Scientist: A helical surface that mixes small nonpolar side chains with long, charged arginines asks a binder to bury the first kind without stranding the second. That is the problem on this cytochrome c from Alphaproteobacteria, and the binder is a nanobody.

The target sequence is: MMTAVLLTAPANAFDVMRPDYGGRVEQYQARLARAEARGEQIRIGPTECDSSCTLYLAAHNSCVSEGAVFGFHAPWFGGPDGGVVDPRMTAVFAAHYKPALRQAFLAHVRRNGNQAPGPMLRITGRQLAAYGYRLC

The starting nanobody is: QVQLQESGGGLVQAGGSLRLSCAASGSGFESYAVGWYRQAPGKQREFVAISFDSYIYYAGSVKGRFTISRDNAKNTVYLQMNSLEPEDTAVYYCNVLTITGSYWGQGTQVTVSA

This is the structural model for those sequences.
């Protein structure tokens, strides 16, 4: 007796399954906006997600793997004299985070002054669950 | 859509003070990053001050002289400008940052005479 297997439609998801060290903020904001418009779930796998990759945490239907490692730092603009924290873009980044993570991020920015690049604040997906993020 | 209305600009002598206000429409004001920018004739718009949650930051040229504040109950952000210098002459713009975009007011002129 053969059991019929119903094929389900593929999940409407965008997966981050390889290390993502960030990049141009506008590209990540556009991808986030596209996911929101299409109802895609952004799923962060057990990998590194740094800098502008962390902007994906703003997706209403996101989830994070417990083993994911997120790297947070203030964005900056650089020159021959080194980088200076970009206060406008710092506020943009902070606005993408839930309140508890936002407070941790902004405290980290204050502790490291406004010279960049600074050290990253690293938070695991398990730790993000305490900030209200959904685990995958 | 956020609409912004600046007020409080004018002509003032060097060493004087002005207080700019920016009233914002819409709900959720307390979750916005709010800021002030300025543009002198023939110059690019430059950052002055920003307030977001616990984050307050000033351009070096105005630190110690200008103070940003906000009243979330009135959906209003302020810029108190003290010890004004002729170099502070510019159109001052209010800016609101949300997750979905950036919104600008029409600007208010500040002119500081020697």
């Amino acid at each position: 007796m053969m059991t019929a297997v119903l094929l389900t439609a593929p999940a409407n998801a965008f997966d981050v399954m390889r290390p993502d060290y960030g990049g141009r903020v506008e590209q990540y904001q556009a991808r986030l906006a596209r996911a929101e418009a299409r109802g895609e779930q952004i799923r962060i796998g057990p990998t590194e997600c740094d800098s502008s990759c962390t902007l994906y945490l703003a997706a209403h239907n996101s989830c994070v793997s417990e083993g994911a490692v997120f790297g947070f730092h203030a964005p900056w603009f650089g020159g021959p004299d080194g980088g200076v924290v970009d206060p406008r873009m710092t506020a943009v980044f902070a606005a993408h985070y839930k309140p508890a993570l936002r407070q941790a991020f902004l405290a980290h920015v204050r502790r490291n002054g406004n010279q960049a690049p600074g050290p990253m604040l690293r938070i695991t997906g398990r730790q993000l669950a305490a900030y209200g993020y959904r685990l995958c | 859509q956020v609409q912004l209305q600046e007020s409080g600009g004018g002509l003032v002598q060097a060493g004087g003070s002005l207080r700019l206000s920016c009233a914002a429409s819409g709900s959720g004001f307390e979750s916005y990053a709010v800021g002030w920018y300025r543009q002198a004739p023939g110059k690019q718009r430059e950052f002055v001050a920003i307030s977001f949650d616990s984050y307050i930051y000033y351009a070096g040229s105005v630190k110690g002289r200008f103070t940003i504040s906000r009243d979330n109950a009135k959906n209003t952000v302020y810029l108190q400008m003290n010890s004004l210098e002729p170099e502070d002459t510019a159109v001052y713009y209010c800016n609101v940052l949300t997750i979905t975009g950036s919104y600008w007011g029409q600007g208010t002129q500040v002119t500081v005479s020697a």

Colleague: Every structure and binding outcome here is computed, not measured. Numbering runs sequentially along each chain, not by an antibody scheme, and replacements are always in the binder. The starting design has no reliably predicted placement on the target.

Scientist: What does Asp53Leu/Tyr55Met/Asn95Asp/Leu97Gln do to it?

Colleague: This mutant is predicted to impair binding. It alters two binding loops, CDR2 and CDR3, but neither it nor the start settles on the target, so contacts offer no explanation.

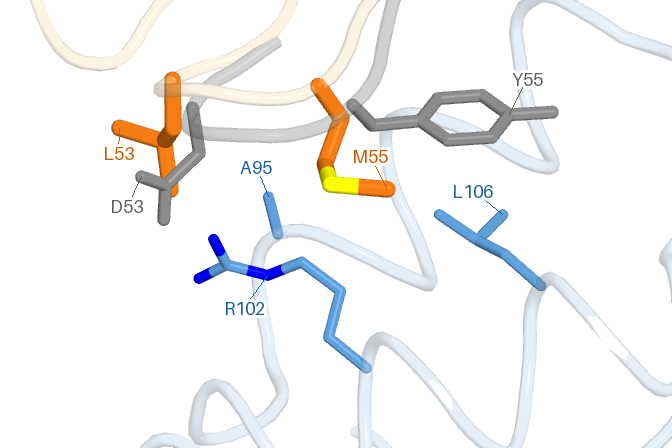
Tyr55Met/Asp53Leu near target Ala95, Arg102 and Leu106, with the old binder overlaid on the new pose, old side chains gray, new ones orange and target residues blue. Throughout, dashed lines are the polar contacts of just the one model drawn; only those that persist from model to model count as bonds in the text.

Scientist: And Asp53Gly/Ser54Gly/Tyr57Asn/Leu97Asp?

Colleague: It is predicted to be damaging. Glycines could loosen CDR2, and two hydrophobic side chains become polar, but the placement stays uncertain and so does the cause.

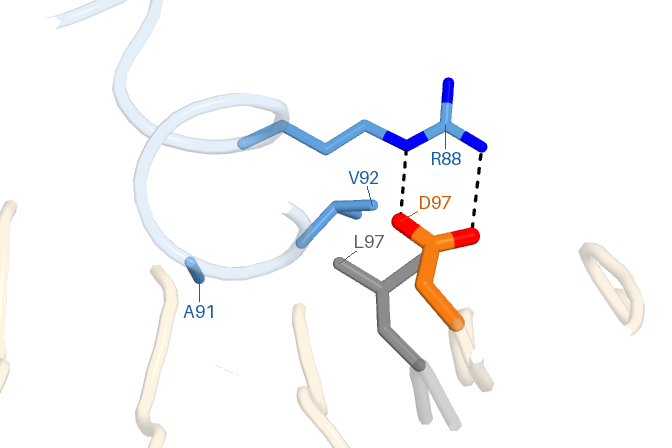
Leu97Asp near target Arg88, Ala91 and Val92.

Scientist: What about Phe52Tyr/Asp53Thr, both in CDR2?

Colleague: The pair is predicted to impair binding relative to the start. It adds a ring hydroxyl and removes a negative charge, again without a dependable pose to interpret.

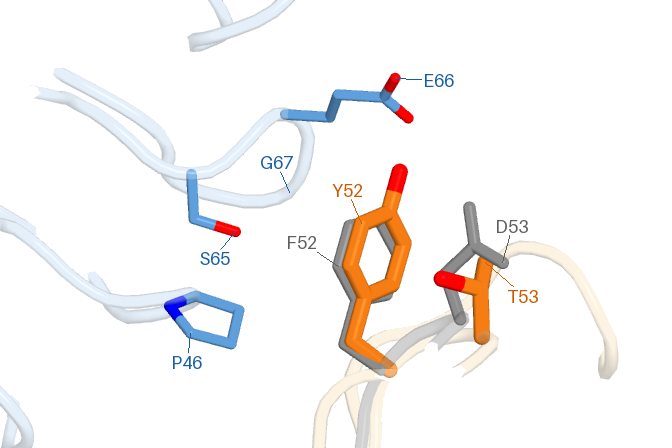
Phe52Tyr/Asp53Thr near target Pro46, Ser65, Glu66 and Gly67, with the old binder overlaid on the new pose.

Scientist: How does Ala33Val, in CDR1, fare?

Colleague: It is predicted to improve binding and becomes the best design so far. The nanobody now takes a defined position, with its Val33 against target Ala91. An alanine on a helix leaves room for a neighbor, and valine's extra methyl groups probably fill that space.

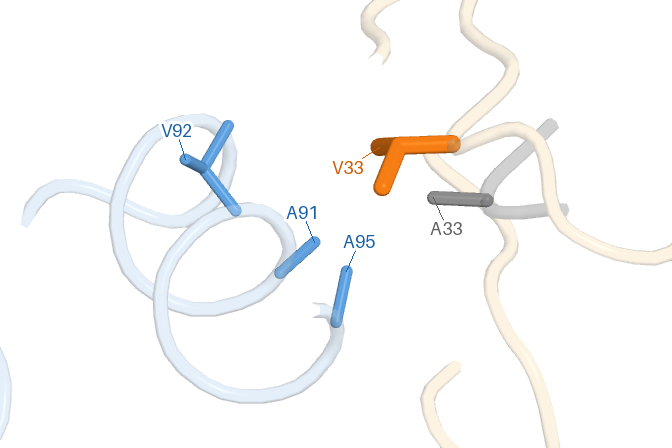
Ala33Val near target Ala91, Val92 and Ala95.

Scientist: With Val33 in place, what comes of Asp53Ser/Ser54Thr/Leu97Arg/Ile99Val?

Colleague: Binding is predicted to be severely impaired, and the pose becomes unreliable. Binder Asp53 loses its salt bridge to target Arg102, while Leu97 and Ile99 give up packing against target Arg88, Val92 and His96. Putting an arginine beside target Arg88 may add repulsion, though no replacement is isolated.

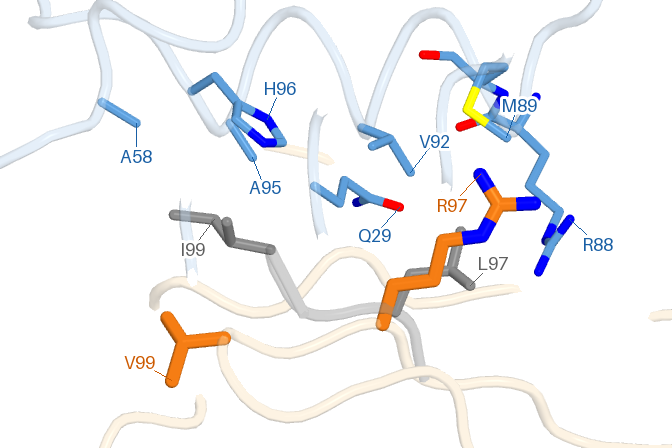
Leu97Arg/Ile99Val overlaid on the earlier pose, near target Arg88, Val92 and His96.

Scientist: And Ile50Thr/Tyr55Asp?

Colleague: That is predicted to be highly damaging, leaving no clear placement. In the best design so far, Ile50 rests on target Pro87 and Arg88, and Tyr55 covers target Pro87, Thr90, Ala91 and Leu106. Smaller, polar side chains probably suit this largely nonpolar patch poorly.

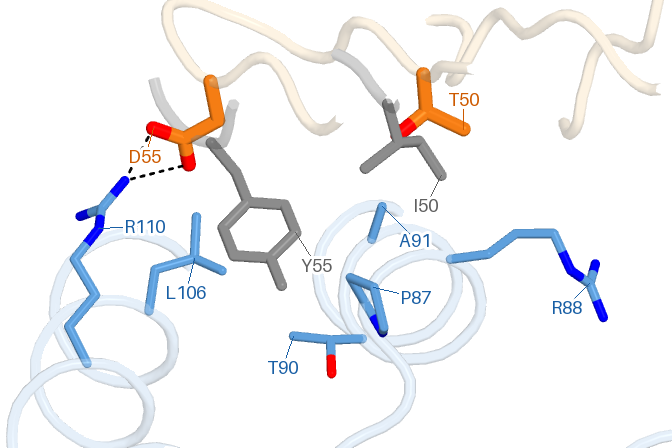
Tyr55Asp/Ile50Thr near target Pro87, Arg88, Thr90, Ala91 and Leu106.

Scientist: What happens with Phe52Tyr/Tyr57Phe?

Colleague: It is predicted to impair binding greatly, and the pose is no longer dependable. Binder Phe52 lies against target Ala94, Ala95 and Arg102, where a hydroxyl might be crowded. Binder Tyr57 contacts target Pro87 and hydrogen-bonds to target Asn114, a bond phenylalanine's side chain cannot make. Either change could be responsible.

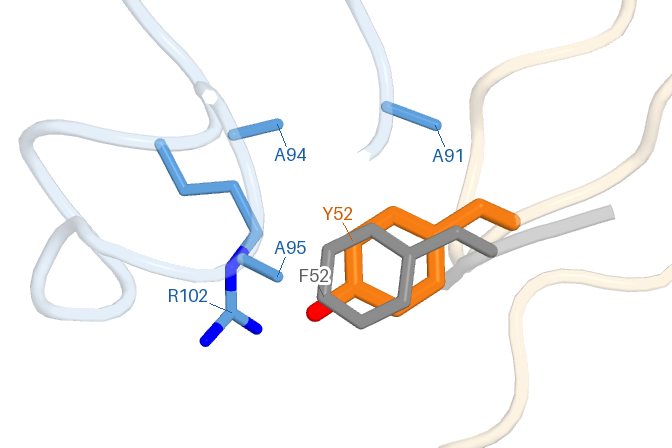
Phe52Tyr near target Ala91, Ala94, Ala95 and Arg102.

Scientist: And Phe52Tyr/Tyr55Asp?

Colleague: This too is predicted to be very damaging, with no settled pose. It disturbs both binder rings lying along the helix that carries target Ala91 and Ala94. Burying aspartate's charge there would be costly, but its share cannot be separated from that of Tyr52.

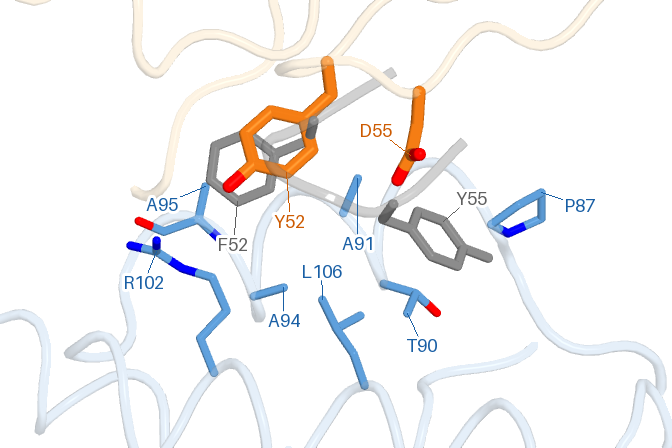
Phe52Tyr/Tyr55Asp near target Thr90, Ala91, Ala94, Ala95 and Leu106.

Scientist: How about Ile50Arg/Ile99Leu?

Colleague: The mutant is predicted to impair binding sharply and has no trustworthy placement. Arginine brings length and positive charge where binder Ile50 fits against target Pro87 and Arg88. That seems the likelier trouble, although leucine also reshapes the side chain facing target His96.

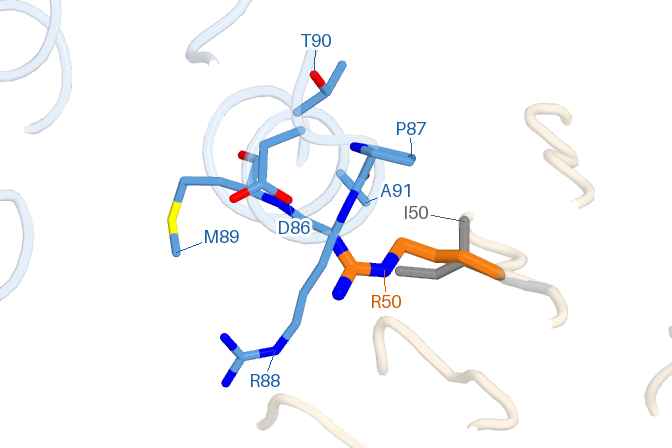
Ile50Arg overlaid on the earlier pose, near target Asp86, Pro87 and Arg88.

Scientist: What does Leu97Val do alone?

Colleague: It is predicted to be tolerated, with essentially no change, so Leu97 stays. The shorter valine keeps target Val92 but no longer reaches target Arg88. Elsewhere, binder Ile99 gains contact with target Ala58 and binder Phe47 loses target Pro87, shifts that may roughly cancel.

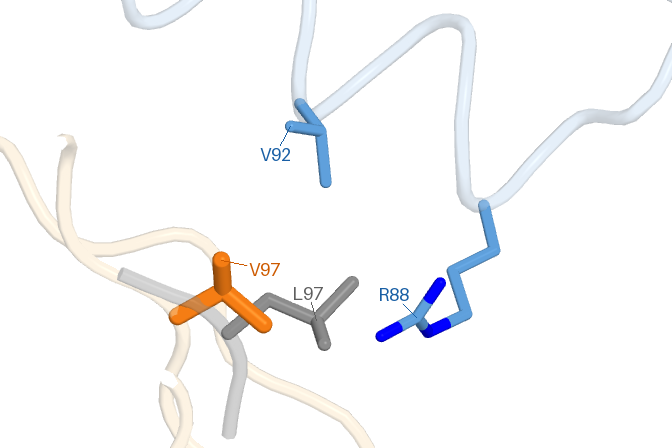
Leu97Val near target Arg88 and Val92.

Scientist: And Tyr55Phe?

Colleague: It is predicted to be severely damaging, and the defined pose disappears. Only a hydroxyl is removed from the ring covering target Pro87, Thr90, Ala91 and Leu106. That hydroxyl has no evident hydrogen bond to the target, so the contacts do not explain the loss.

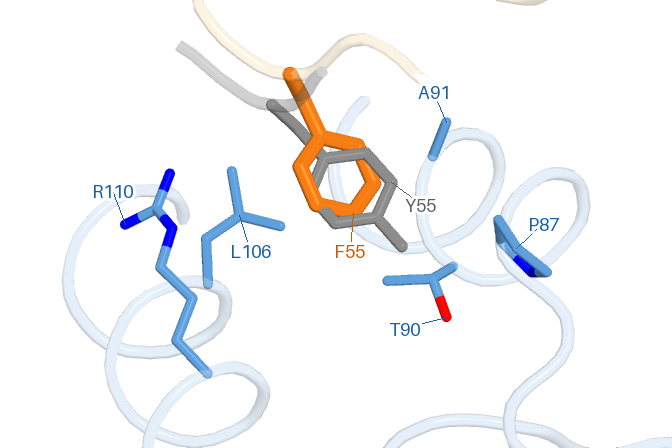
Tyr55Phe near target Pro87, Thr90, Ala91, Leu106 and Arg110.

Scientist: What about Ser54Gly?

Colleague: This replacement is predicted to impair binding. Binder Ser54 brushes target Leu106 and Arg110, whereas glycine grazes only Arg110, and binder Leu97 also slips off target Arg88. Without a side chain here, CDR2 may become more flexible and sit less well.

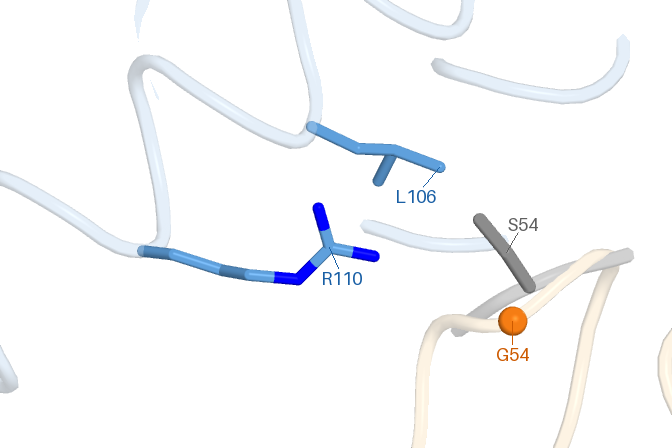
Ser54Gly near target Leu106 and Arg110.

Scientist: How does Ile50Asn/Asp53Asn/Tyr57Asp/Thr100Pro fare?

Colleague: It is predicted to be highly damaging, with no reliable placement. Polar groups replace two side chains that contact target Pro87, and Asn53 lacks the charge for a salt bridge to target Arg102. Binder Thr100 makes no steady contact, but proline could distort CDR3.

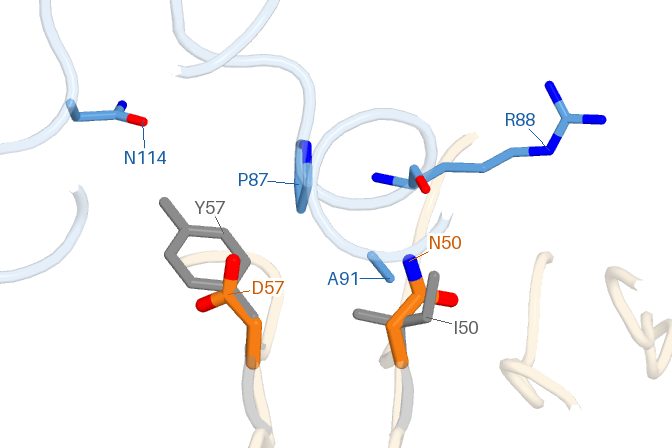
Ile50Asn/Tyr57Asp overlaid on the earlier pose, near target Pro87, Arg88 and Asn114.

Scientist: And Ser54Thr/Ser102Glu?

Colleague: The pair is predicted to be advantageous, making it the best design so far. Binder Ser102's hydrogen bond to target Arg88 becomes a salt bridge from Glu102. Binder Thr54 only skims target Gln103, Leu106 and Arg110. The charge pairing is the more obvious explanation, though neither replacement appears alone.

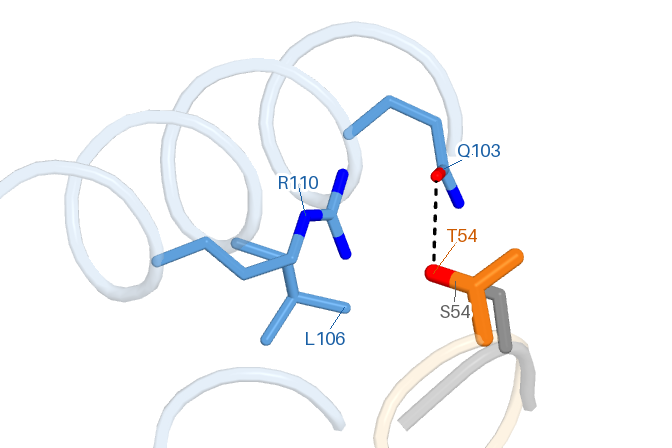
Ser54Thr near target Gln103, Leu106 and Arg110.

Scientist: What does Asn95Glu/Glu102Tyr do from there?

Colleague: It is predicted to improve binding and is carried forward. Binder Asn95 has only a glancing contact with target Arg88, but Glu95 takes over the salt bridge. Binder Tyr102 lies against target Arg88 and Met89 and hydrogen-bonds to target Gln29, while binder Ile50 picks up contact with target Pro87. Moving the acid apparently keeps the arginine paired while making room for a ring.

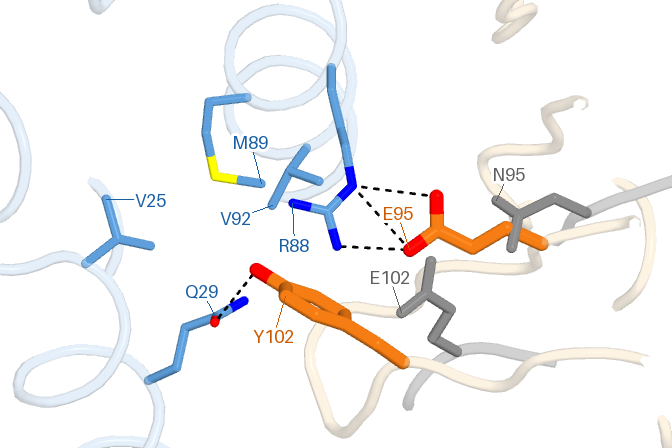
Glu102Tyr/Asn95Glu near target Gln29, Arg88, Met89 and Val92.

Scientist: And Val33Ile/Tyr55Leu?

Colleague: These are predicted to impair binding greatly. Binder Ile33 reaches target Val92 as well as Ala91, but Leu55 keeps only target Ala91 and Leu106, giving up Pro87 and Thr90. Binder Tyr37, in the framework, loses its hydrogen bond and packing with target Arg88, and binder Leu97 leaves target Val92. Extra bulk at 33 or the missing tyrosine may shift the whole fit.

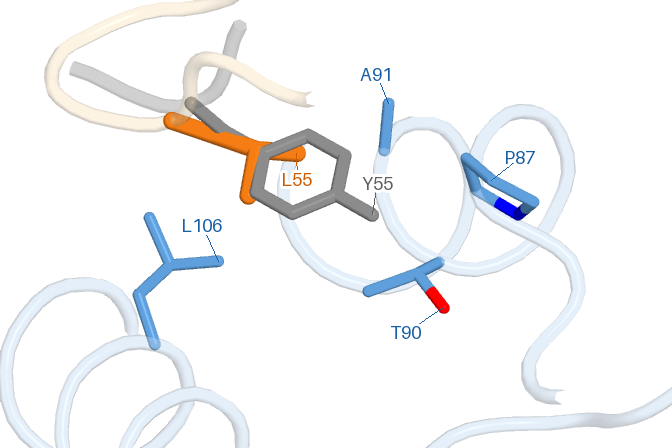
Tyr55Leu near target Pro87, Thr90, Ala91 and Leu106.

Scientist: What about Val33Ala/Asp53Arg/Leu97Ala/Tyr102Arg?

Colleague: The mutant is predicted to be very damaging, and its placement is uncertain. The alanines strip away bulk facing target Ala91 and Val92. Binder Arg53 would face target Arg102, and binder Arg102 would face target Arg88, so lost packing and charge repulsion could both contribute.

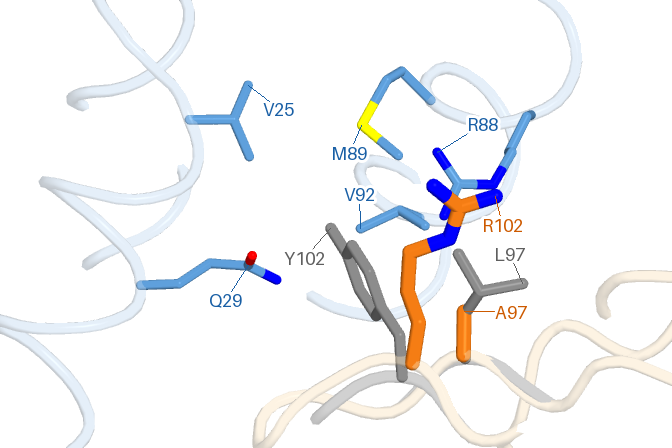
Tyr102Arg/Leu97Ala overlaid on the earlier pose, near target Gln29, Arg88, Met89 and Val92.

Scientist: And Thr54Tyr/Tyr57Ala/Leu97Trp/Ile99Phe?

Colleague: This set is predicted to be advantageous and is kept. In CDR3, Trp97 spans target Val92, Ala95 and His96, where leucine meets Arg88 and Val92. Phe99 keeps target His96 and exchanges target Ala95 for Ala58. In CDR2, Thr54 hydrogen-bonds to target Arg110 in the preceding design, and Tyr54 trades that for packing against target Leu106. Ala57 still touches target Pro87.

Binder Tyr102 loses target Gln29 and Met89, and binder Asp53 loses its packing with target Arg102 but retains the salt bridge. Broader aromatic coverage plausibly outweighs these losses, though no single replacement can take the credit.

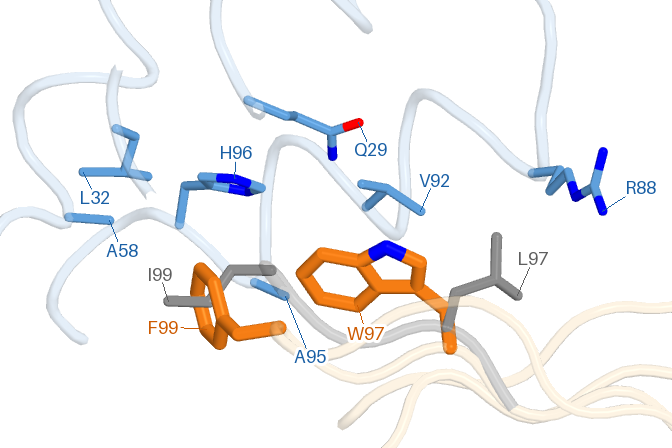
Leu97Trp/Ile99Phe near target Ala58, Val92, Ala95 and His96.

Scientist: Which design is best overall?

Colleague: That last mutant, which is predicted to bind far better than the start and has a confidently modelled interface. It carries Ala33Val/Ser54Tyr/Tyr57Ala/Asn95Glu/Leu97Trp/Ile99Phe/Ser102Tyr.

Its sequence is: QVQLQESGGGLVQAGGSLRLSCAASGSGFESYVVGWYRQAPGKQREFVAISFDYYIAYAGSVKGRFTISRDNAKNTVYLQMNSLEPEDTAVYYCEVWTFTGYYWGQGTQVTVSA

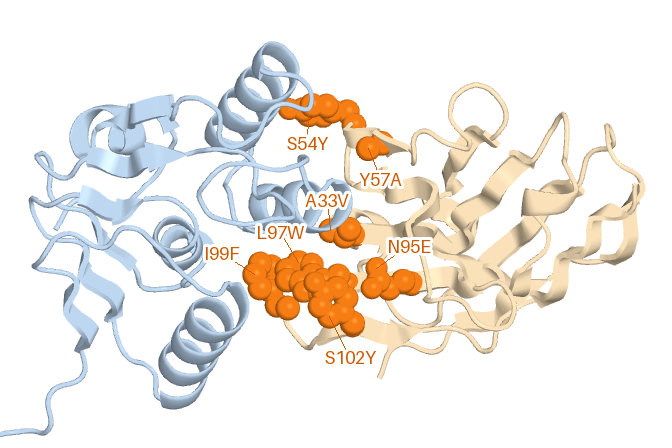
The whole final complex, with the target pale blue, the binder pale orange and side chains that differ from the start as orange spheres.

Scientist: So what does this target want from a binder?

Colleague: The predictions favor nonpolar coverage of its helices, with acids meeting two arginines. Binder Val33 fits against target Ala91, Phe47 and Ile50 against target Pro87, and Phe52 against target Ala94 and Ala95. Position 55, over target Thr90, Ala91 and Leu106, favors tyrosine specifically. Aromatics at 54, 97 and 99 are favored as a group, alongside a small residue at 57.

Binder Asp53 pairs with target Arg102. Binder Glu95 pairs with target Arg88, which also receives a hydrogen bond from binder Tyr37 and packing from binder Tyr102.

The predictions disfavor glycine at 54 and even phenylalanine at 55. Judging from combined replacements only, they also argue against polar residues at 50, tyrosine at 52, losing the acid at 53, and positive charges facing either arginine.